# Mutational analysis of a nanobody designed against toxin RelG

The target was the toxin RelG from Bacillota, in a sequence that may represent a single domain of the protein. The starting binder was a 125-residue nanobody (VHH).

Target sequence: MRYNVVFSKTALKQLKKMDNYTKLMLVNWIEKNLGNCEDPRIYGKALKGNLKNQWRYRVGDYRILCNIEDDKLIILVINVGHRREIYK

Starting nanobody: EVQLVESGGGLVQPGGSLRLSCAASGVTADDTLMGWFRQAPGKGREFVATHYRDDTEGRTNYADSVKGRFTISRDNAGNSVYLQMNSLRAEDTAVYYCLFLPIREGDGYRINLYWGQGTQVTVSS

Folding the sequences together gives this model.
């Protein structure tokens, strides 16, 4: 079974504000590692404790926060941003 | 369905110029990022230049190695991107890949990055 990546309106706004190279780096990473993947949890870690549906990925100094909807096979990107800014 | 058509490569002497073109078709988007990466033999793909168009103004970025020599530009309304390469050096020899990132506004939409087939640029005396 394979997952699809979908962006929230908030995550799209965050992505649009980034410089061009950062946009490409993050999108390329997402497509390569999460696009049509079988295991969305292989590279990241739970955002909070034992909550397996709220997942975080690290790409350099940037973070990708997702809600994994296993029943729909969707990785919903909720936020993207620099590590110093995204946890606030 | 999405297609990228690249052109403009070739053989040129050091100090010469070339103009690369890339046209994207098969999708509509609110914002578009287009640009160029290059790959020399035995190396990974290296960033060259990008142009991002939103509803206000475009934004450009260049690799330090090409600033002042290369200029990226776009057509007014279409999905074509151009790279004017001046003062070419042997180190610019590579396959140049066009990229296209259409971004649609709204929740729940997929974002895909498209790459061209590549066009060879050779700078040799």
């Amino acid at each position: 079974m394979r997952y699809n990546v979908v962006f929230s309106k908030t995550a799209l706004k965050q992505l649009k504000k980034m410089d061009n190279y950062t946009k490409l780096m993050l999108v390329n990473w997402i497509e390569k590692n999460l696009g049509n993947c079988e295991d969305p949890r292989i590279y990241g870690k739970a955002l909070k404790g034992n909550l397996k549906n709220q997942w975080r990925y690290r790409v350099g100094d940037y973070r990708i926060l997702c809600n994994i909807e296993d029943d729909k096979l969707i990785i919903l990107v909720i936020n993207v941003g620099h590590r110093r800014e995204i946890y606030k | 369905e999405v297609q990228l058509v690249e052109s403009g490569g070739g053989l040129v002497q050091p100090g010469g110029s070339l103009r690369l073109s890339c046209a994207a078709s098969g999708v509509t988007a609110d914002d578009t990022l287009m640009g160029w990466f290059r790959q020399a033999p035995g190396k990974g793909r290296e960033f060259v230049a990008t142009h991002y168009r939103d509803d206000t103004e475009g934004r450009t970025n260049y690799a330090d190695s090409v600033k002042g020599r290369f200029t990226i530009s776009r057509d007014n309304a279409g999905n074509s991107v151009y790279l004017q390469m001046n003062s070419l050096r042997a180190e610019d020899t590579a396959v140049y890949y066009c990229l296209f990132l259409p971004i649609r506004e709204g929740d729940g939409y997929r974002i895909n990055l498209y790459w061209g087939q590549g066009t060879q640029v050779t700078v040799s005396s």

The site on RelG combined a helical surface, running from Lys9 to Glu31, with strand residues Asn4 to Phe7 and Leu76 and a few loop positions. Numbering is sequential along each chain and follows no antibody scheme. All structures and binding effects described here were predicted by computation, and none was measured. Each mutant was built from, and compared with, the best design so far, called the incumbent.

## Ile111→Phe

The CDR3 mutation Ile111→Phe was expected to reduce affinity sharply. Isoleucine had rested against the target's Phe7, Leu12 and Val27, whereas the mutant could not be placed reliably on RelG. The aromatic ring was probably too large for this hydrophobic patch.

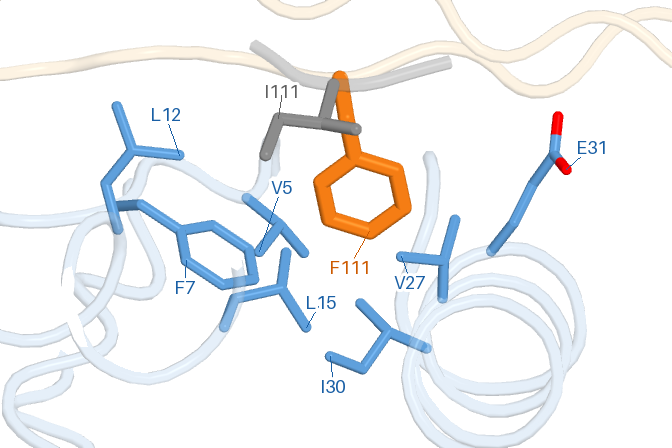
Ile111→Phe beside RelG Phe7, Leu12 and Val27, with the old side chain gray, the new one orange and target residues blue. These views use one predicted model apiece and draw its polar contacts as dashes; the text goes by what most predictions agree on, which may be fewer bonds.

## Ile103→Val/Asn112→Gly

The Ile103→Val/Asn112→Gly mutant ranked far lower. In CDR3, Ile103 had packed against the target's Leu12 and Lys16, while Asn112 only grazed Glu31. No dependable complex emerged, and either the shorter valine or the more flexible glycine could have been responsible.

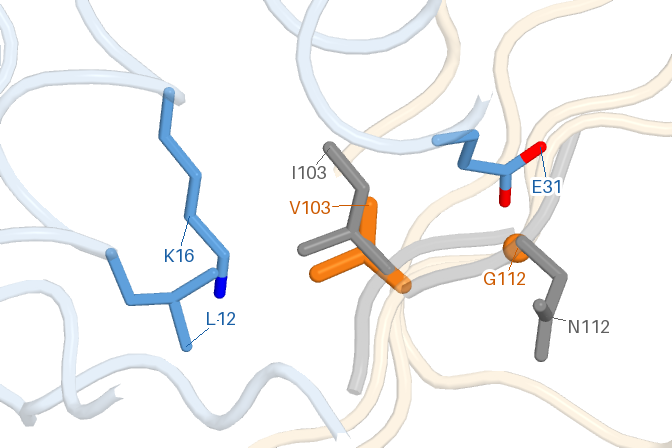
Ile103→Val/Asn112→Gly with RelG Leu12, Lys16 and Glu31.

## Asp31→Glu

Asp31→Glu, in CDR1, was expected to give a much weaker binder. The aspartate had lain against the target's Lys16 and formed a salt bridge with it. Glutamate kept the charge, yet the binding mode became uncertain, suggesting that side-chain length also mattered.

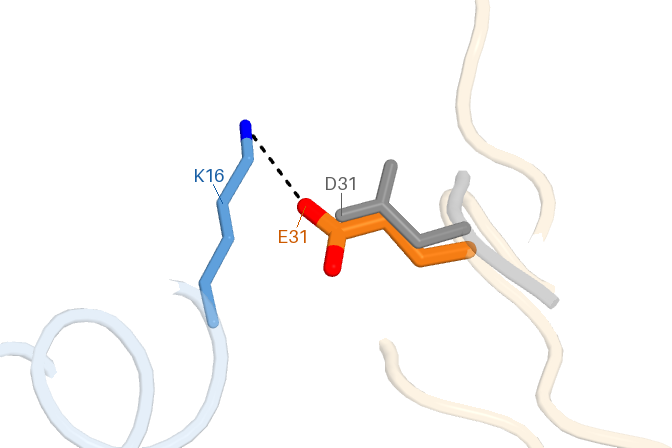
Asp31→Glu beside RelG Lys16.

## Tyr109→Gly/Leu113→Val

Together, Tyr109→Gly/Leu113→Val were expected to hurt badly. Both sat in CDR3: the backbone of Tyr109 had hydrogen-bonded to that of the target's Phe7, and Leu113 had contacted Leu24 and Asn28 while its backbone bonded to Glu31. The mutant had no well-defined placement, and the two truncations could not be judged separately.

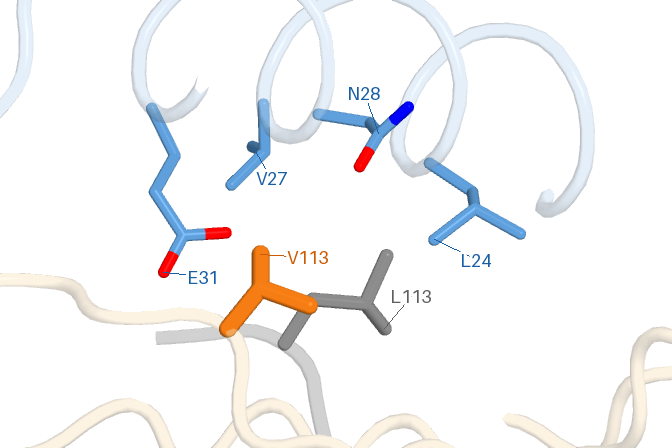
Leu113→Val with RelG Leu24, Asn28 and Glu31.

## Leu33→Ile

With Leu33→Ile in CDR1, the design ranked far lower. Leucine had fitted against the target's Asn20 and Leu24, but its isomer yielded no trustworthy complex. Since size and hydrophobicity were preserved, the fit apparently depended on shape.

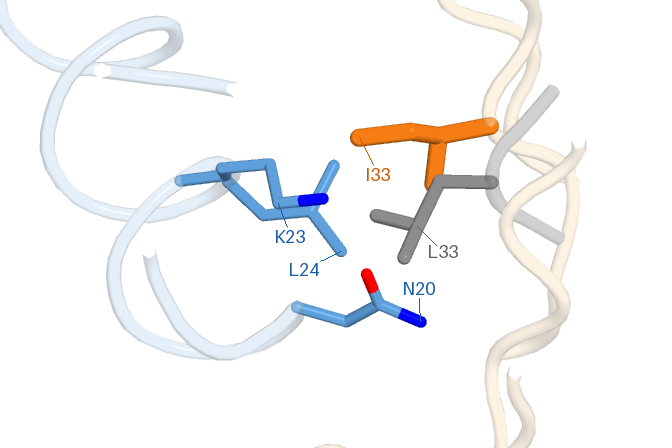
Leu33→Ile near RelG Asn20, Lys23 and Leu24.

## Glu105→Ile/Asp107→Phe

The CDR3 pair Glu105→Ile/Asp107→Phe was expected to reduce affinity. Ile105 still touched the target's Lys16 but could not form glutamate's salt bridge. Asp107 had contacted Ser8 and Lys9 and hydrogen-bonded to the Lys9 backbone, whereas phenylalanine merely brushed Phe7. Either loss of polar contact may have contributed.

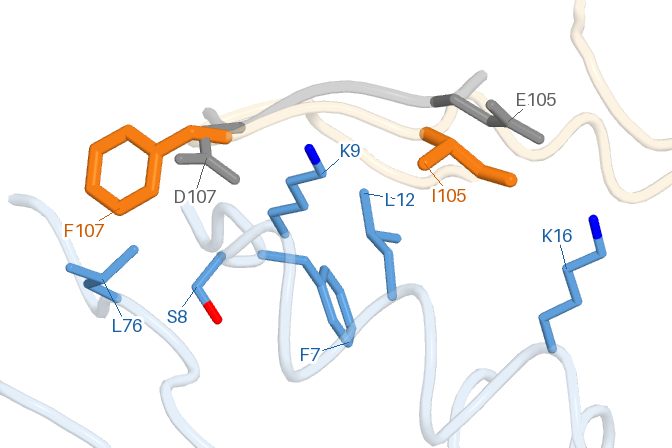
Glu105→Ile/Asp107→Phe with RelG Phe7, Ser8, Lys9 and Lys16.

## Leu113→Glu

Leu113→Glu was expected to hurt severely, and left the nanobody without a reliable position on RelG. A carboxylate would plausibly suit neither the target's hydrophobic Leu24, where leucine had packed, nor the nearby acidic Glu31.

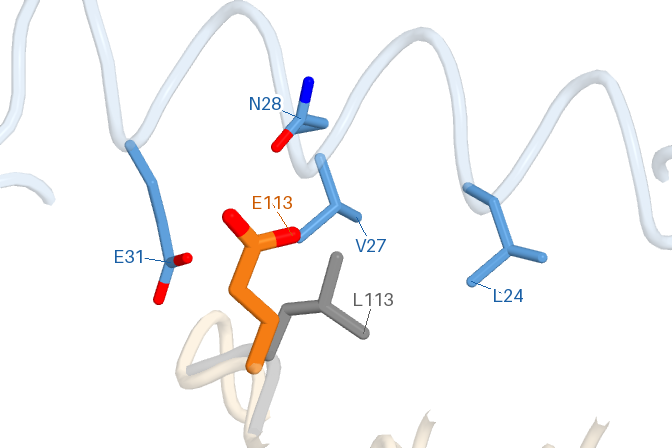
Leu113→Glu, laid onto the incumbent's pose, with RelG Leu24, Asn28 and Glu31.

## Arg104→Gly

Arg104→Gly, in CDR3, was expected to enhance affinity, and this mutant became the incumbent. Both residues made only glancing contact with the target's Leu12. Elsewhere, binder Asp30 gained a salt bridge to Lys16 and Ile103 reached Lys23, while Glu105 lost its bridge to Lys16 and Phe47 left Tyr21. Glycine may have let the loop settle differently, while removing a positive charge near a lysine-rich surface.

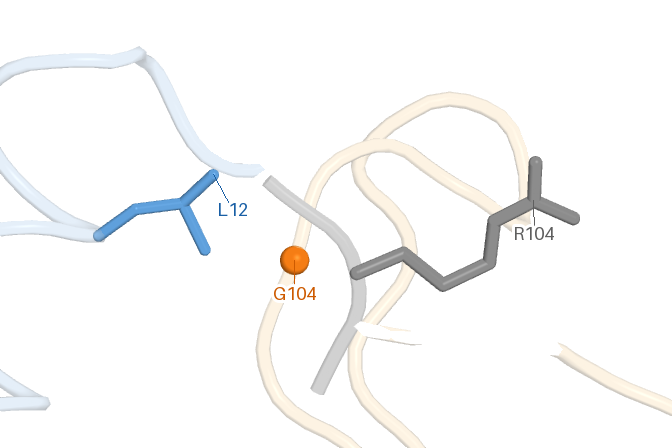
Arg104→Gly beside RelG Leu12.

## Thr50→Gln

The CDR2 mutant Thr50→Gln ranked far lower. Threonine had hydrogen-bonded to the target's Asn20. Glutamine can also form such bonds, but no convincing complex was obtained, perhaps because its polar group reached too far.

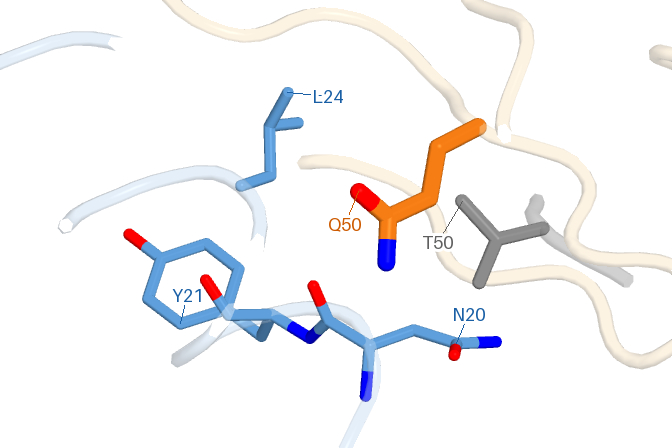
Thr50→Gln with RelG Asn20, Tyr21 and Leu24.

## Leu33→Trp/His51→Lys

Leu33→Trp/His51→Lys was expected to be a far weaker binder. Leu33 had nestled among the target's Asn20, Lys23 and Leu24, while His51 in CDR2 scarcely reached Asn20. The mutant's placement was unresolved. Crowding by tryptophan would fit the shape sensitivity seen at position 33, although the added charge could also have mattered.

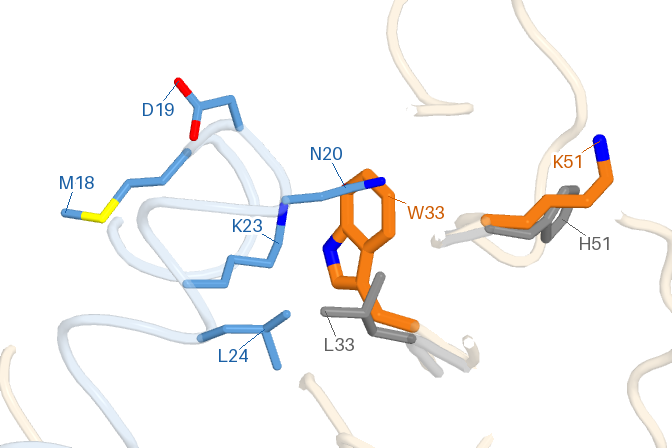
Leu33→Trp/His51→Lys, laid onto the incumbent's pose, with RelG Asn20, Lys23 and Leu24.

## Tyr109→Phe/Leu113→Phe

A large reduction in affinity was expected from Tyr109→Phe/Leu113→Phe. In the incumbent, Tyr109 supplemented its backbone bond by packing against the target's Phe7, Lys9 and Leu12, and Leu113 lay on Leu24. With no credible complex, the lost hydroxyl at 109 and the added bulk at 113 both remained possible causes.

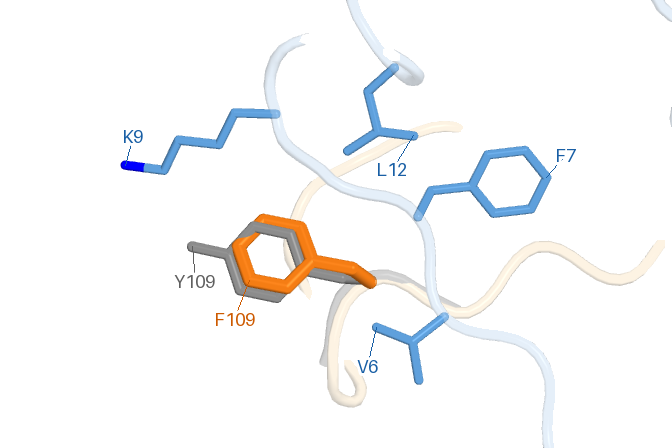
Tyr109→Phe with RelG Phe7, Lys9 and Leu12.

## Gly104→Glu/Gly108→Asn

Gly104→Glu/Gly108→Asn, both in CDR3, ranked lower. Glu104 found no lasting partner, while Asn108 packed against the target's Val6 and Leu76, where glycine had only skimmed Val6. Binder Phe37 gained contact with Tyr21 and Tyr109 with Ser8, but Tyr52 left Lys23. Asp31 replaced Asp30 in the Lys16 salt bridge while losing its own packing there. These mixed changes did not explain the result.

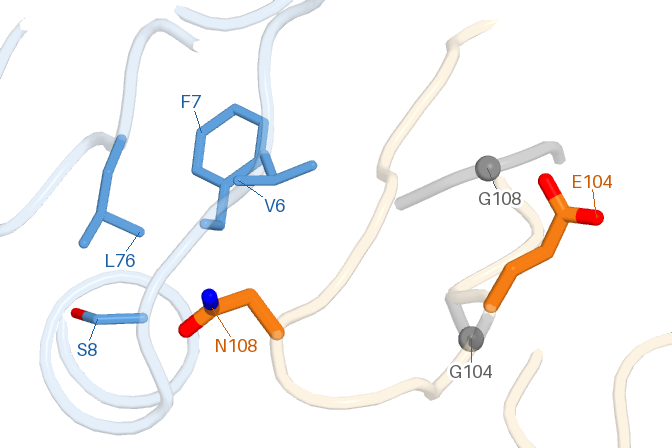
Gly104→Glu/Gly108→Asn, with the old binder laid onto the new pose, near RelG Val6, Phe7 and Leu76.

## Ile111→Pro

Ile111→Pro was expected to give a stronger binder and was carried forward. Proline kept isoleucine's contacts with the target's Phe7, Leu12, Leu15 and Val27. Hydrogen bonds appeared from the Gly104 backbone to Lys16, from Asp107 to the Lys9 backbone, and between the Gly108 and Phe7 backbones, although the Asp30 salt bridge was lost. Unlike phenylalanine, the compact ring apparently fitted the patch, and it may have held CDR3 in a favorable shape.

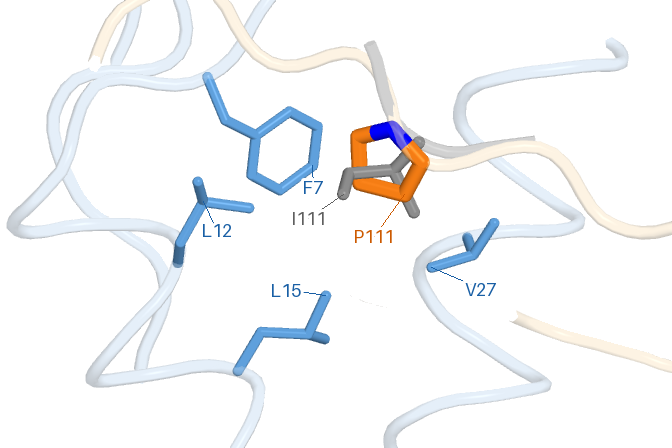
Ile111→Pro with RelG Phe7, Leu12, Leu15 and Val27.

## Arg59→Tyr/Gly104→Asp

The Arg59→Tyr/Gly104→Asp mutant was expected to be a much weaker binder. Despite lying near the like-charged Lys23 of RelG, Arg59 in CDR2 had hydrogen-bonded to the backbones of Lys16 and Met18, and through its own backbone to Asn20. Gly104 had also bonded to Lys16. No secure binding mode remained; losing arginine's hydrogen-bond donors or glycine's flexibility could account for this.

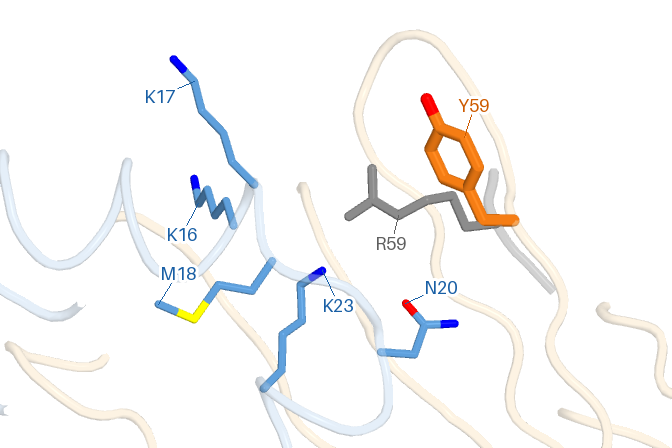
Arg59→Tyr, laid onto the incumbent's pose, with RelG Lys16, Met18, Asn20 and Lys23.

## Asp107→Glu/Asn112→Thr

Asp107→Glu/Asn112→Thr was expected to help, and both mutations entered the incumbent. Glu107 preserved aspartate's packing and hydrogen bond with the target's Lys9 and added contact with Ser8. Thr112, like asparagine, stayed at the fringe of Glu31. The longer acid may have fitted better, but neither mutation was tested alone.

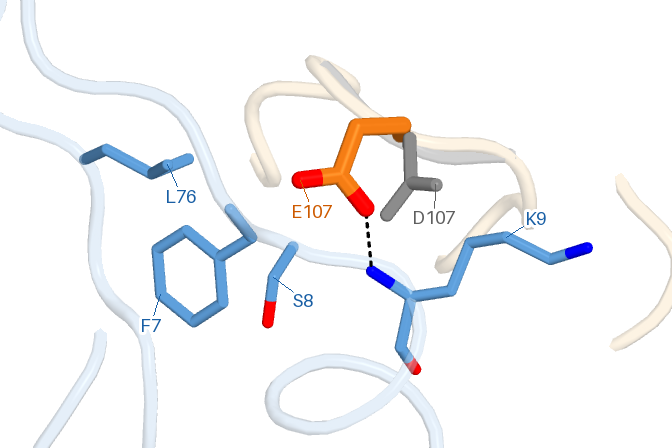
Asp107→Glu with RelG Phe7, Ser8 and Lys9.

## Tyr109→Arg/Arg110→Asp

Tyr109→Arg/Arg110→Asp ranked far lower. Tyr109 had paired with the target's Phe7 backbone and touched Leu12. Its neighbor Arg110 had hydrogen-bonded to Asn4 and the Gly35 backbone and packed against Val5 and Gly35. The mutant could not be positioned with confidence. Aspartate lacks arginine's reach and donors, though the change at 109 may have mattered as much.

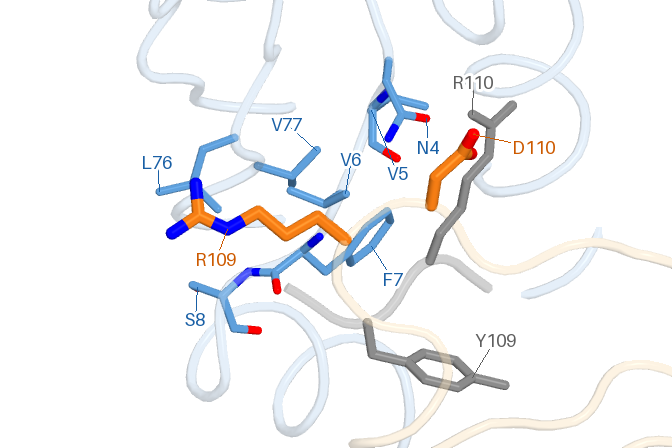
Tyr109→Arg/Arg110→Asp, laid onto the incumbent's pose, with RelG Asn4, Val5 and Phe7.

## Thr50→Pro

Thr50→Pro was expected to reduce affinity greatly. Proline still touched the target's Asn20 but lost the hydrogen bond, and framework Asn61 lost its bond to the same residue. Binder Arg110 also left Gly35. New packing by Phe47 on Tyr21 and Leu24 and by Leu113 on Asn28 did not compensate, nor did the separation of Arg59 from Lys23. Together with the glutamine mutant, this suggested a need for a short polar side chain.

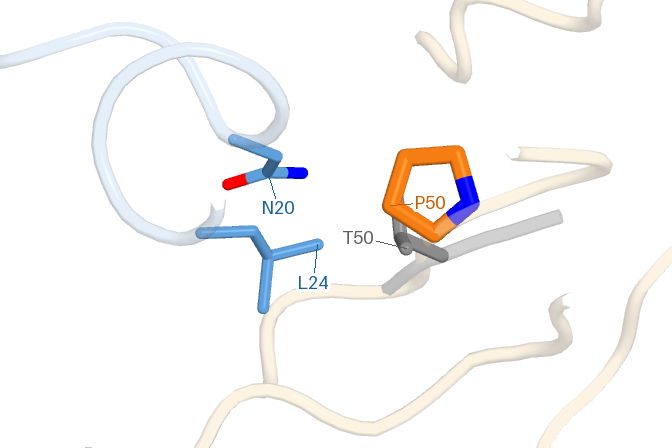
Thr50→Pro beside RelG Asn20 and Leu24.

## Ile103→Thr

Ile103→Thr was expected to hurt substantially. Isoleucine had spanned the target's Leu15, Lys16 and Lys23, whereas threonine hardly reached Lys16. Binder Arg110 lost its hold on Gly35, although Phe47 gained packing on Tyr21 and Asn61 on Asn20. The smaller, polar residue probably covered too little of the leucine and the lysines' aliphatic stems.

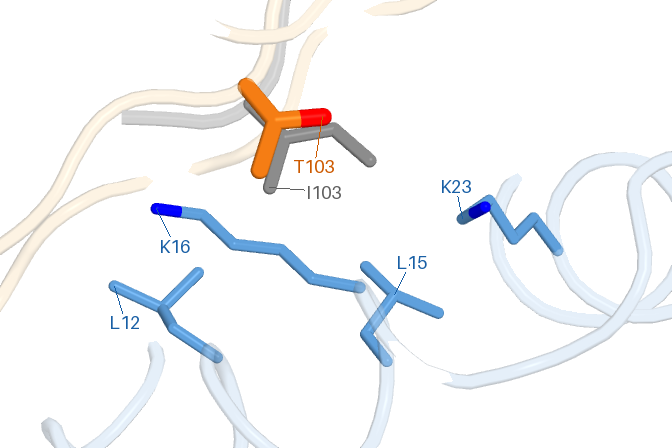
Ile103→Thr with RelG Leu15, Lys16 and Lys23.

## Ile103→Leu

Ile103→Leu ranked about level with the incumbent, which was retained. Leucine kept contact with the target's Lys16 and Lys23 but not Leu15, while binder Arg110 lost packing on Val5 and Gly35, and Pro111 on Leu12. Set against the valine and threonine mutants, this suggested that hydrophobic size mattered more than branching here.

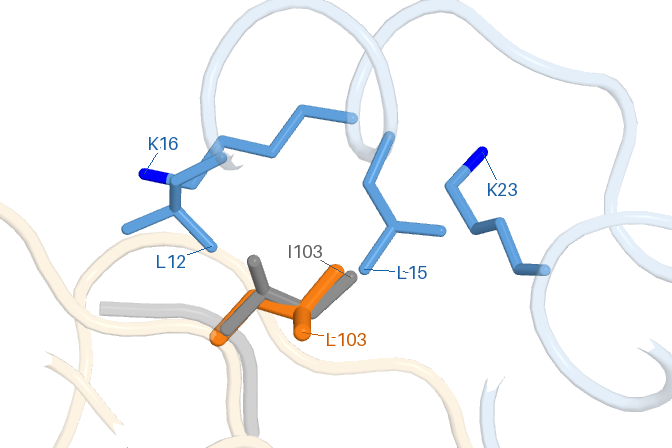
Ile103→Leu with RelG Leu15, Lys16 and Lys23.

## The final design and the preferences of RelG

The best design carried Arg104→Gly/Asp107→Glu/Ile111→Pro/Asn112→Thr, all in CDR3. It ranked far higher than the starting nanobody, and its interface was predicted with confidence.

Final nanobody: EVQLVESGGGLVQPGGSLRLSCAASGVTADDTLMGWFRQAPGKGREFVATHYRDDTEGRTNYADSVKGRFTISRDNAGNSVYLQMNSLRAEDTAVYYCLFLPIGEGEGYRPTLYWGQGTQVTVSS

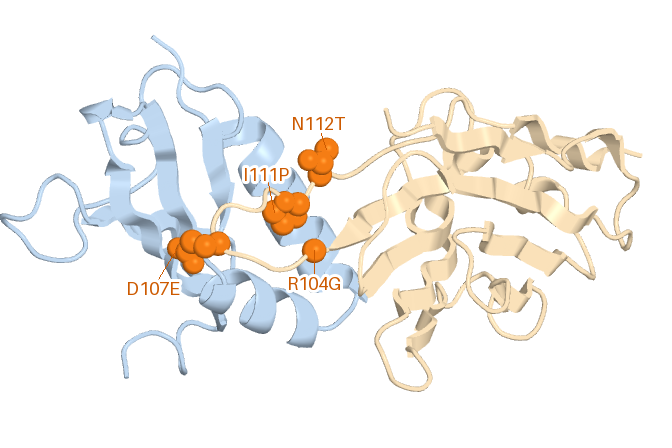
The final complex, with RelG pale blue, the nanobody pale orange and side chains that differ from the start shown as orange spheres.

The predictions favored closely fitted nonpolar side chains on the target's helical surface: compact proline at binder position 111 against Phe7, Leu12, Leu15 and Val27, isoleucine or leucine at 103 along Lys16 and Lys23, and leucine at 33 and 113 against Leu24. Binder Phe37, Leu99 and Leu101 also covered Leu24, but were never varied.

Around this core, they favored aspartate at 31 for the target's Lys16, threonine at 50 for Asn20 and glycine at 104. The best design also had an acid at 107 beside Lys9, hydrogen bonds from Arg59 and Arg110, and backbone pairing of Gly108 and Tyr109 with Phe7, although these positions were mutated only in pairs.

The predictions argued against aromatic bulk at 111, a small polar residue at 103, negative charge at 113, and glutamine or proline at 50. Even the conservative Asp31→Glu and Leu33→Ile were strongly disfavored, suggesting that this surface required the right length and shape as well as the right chemistry.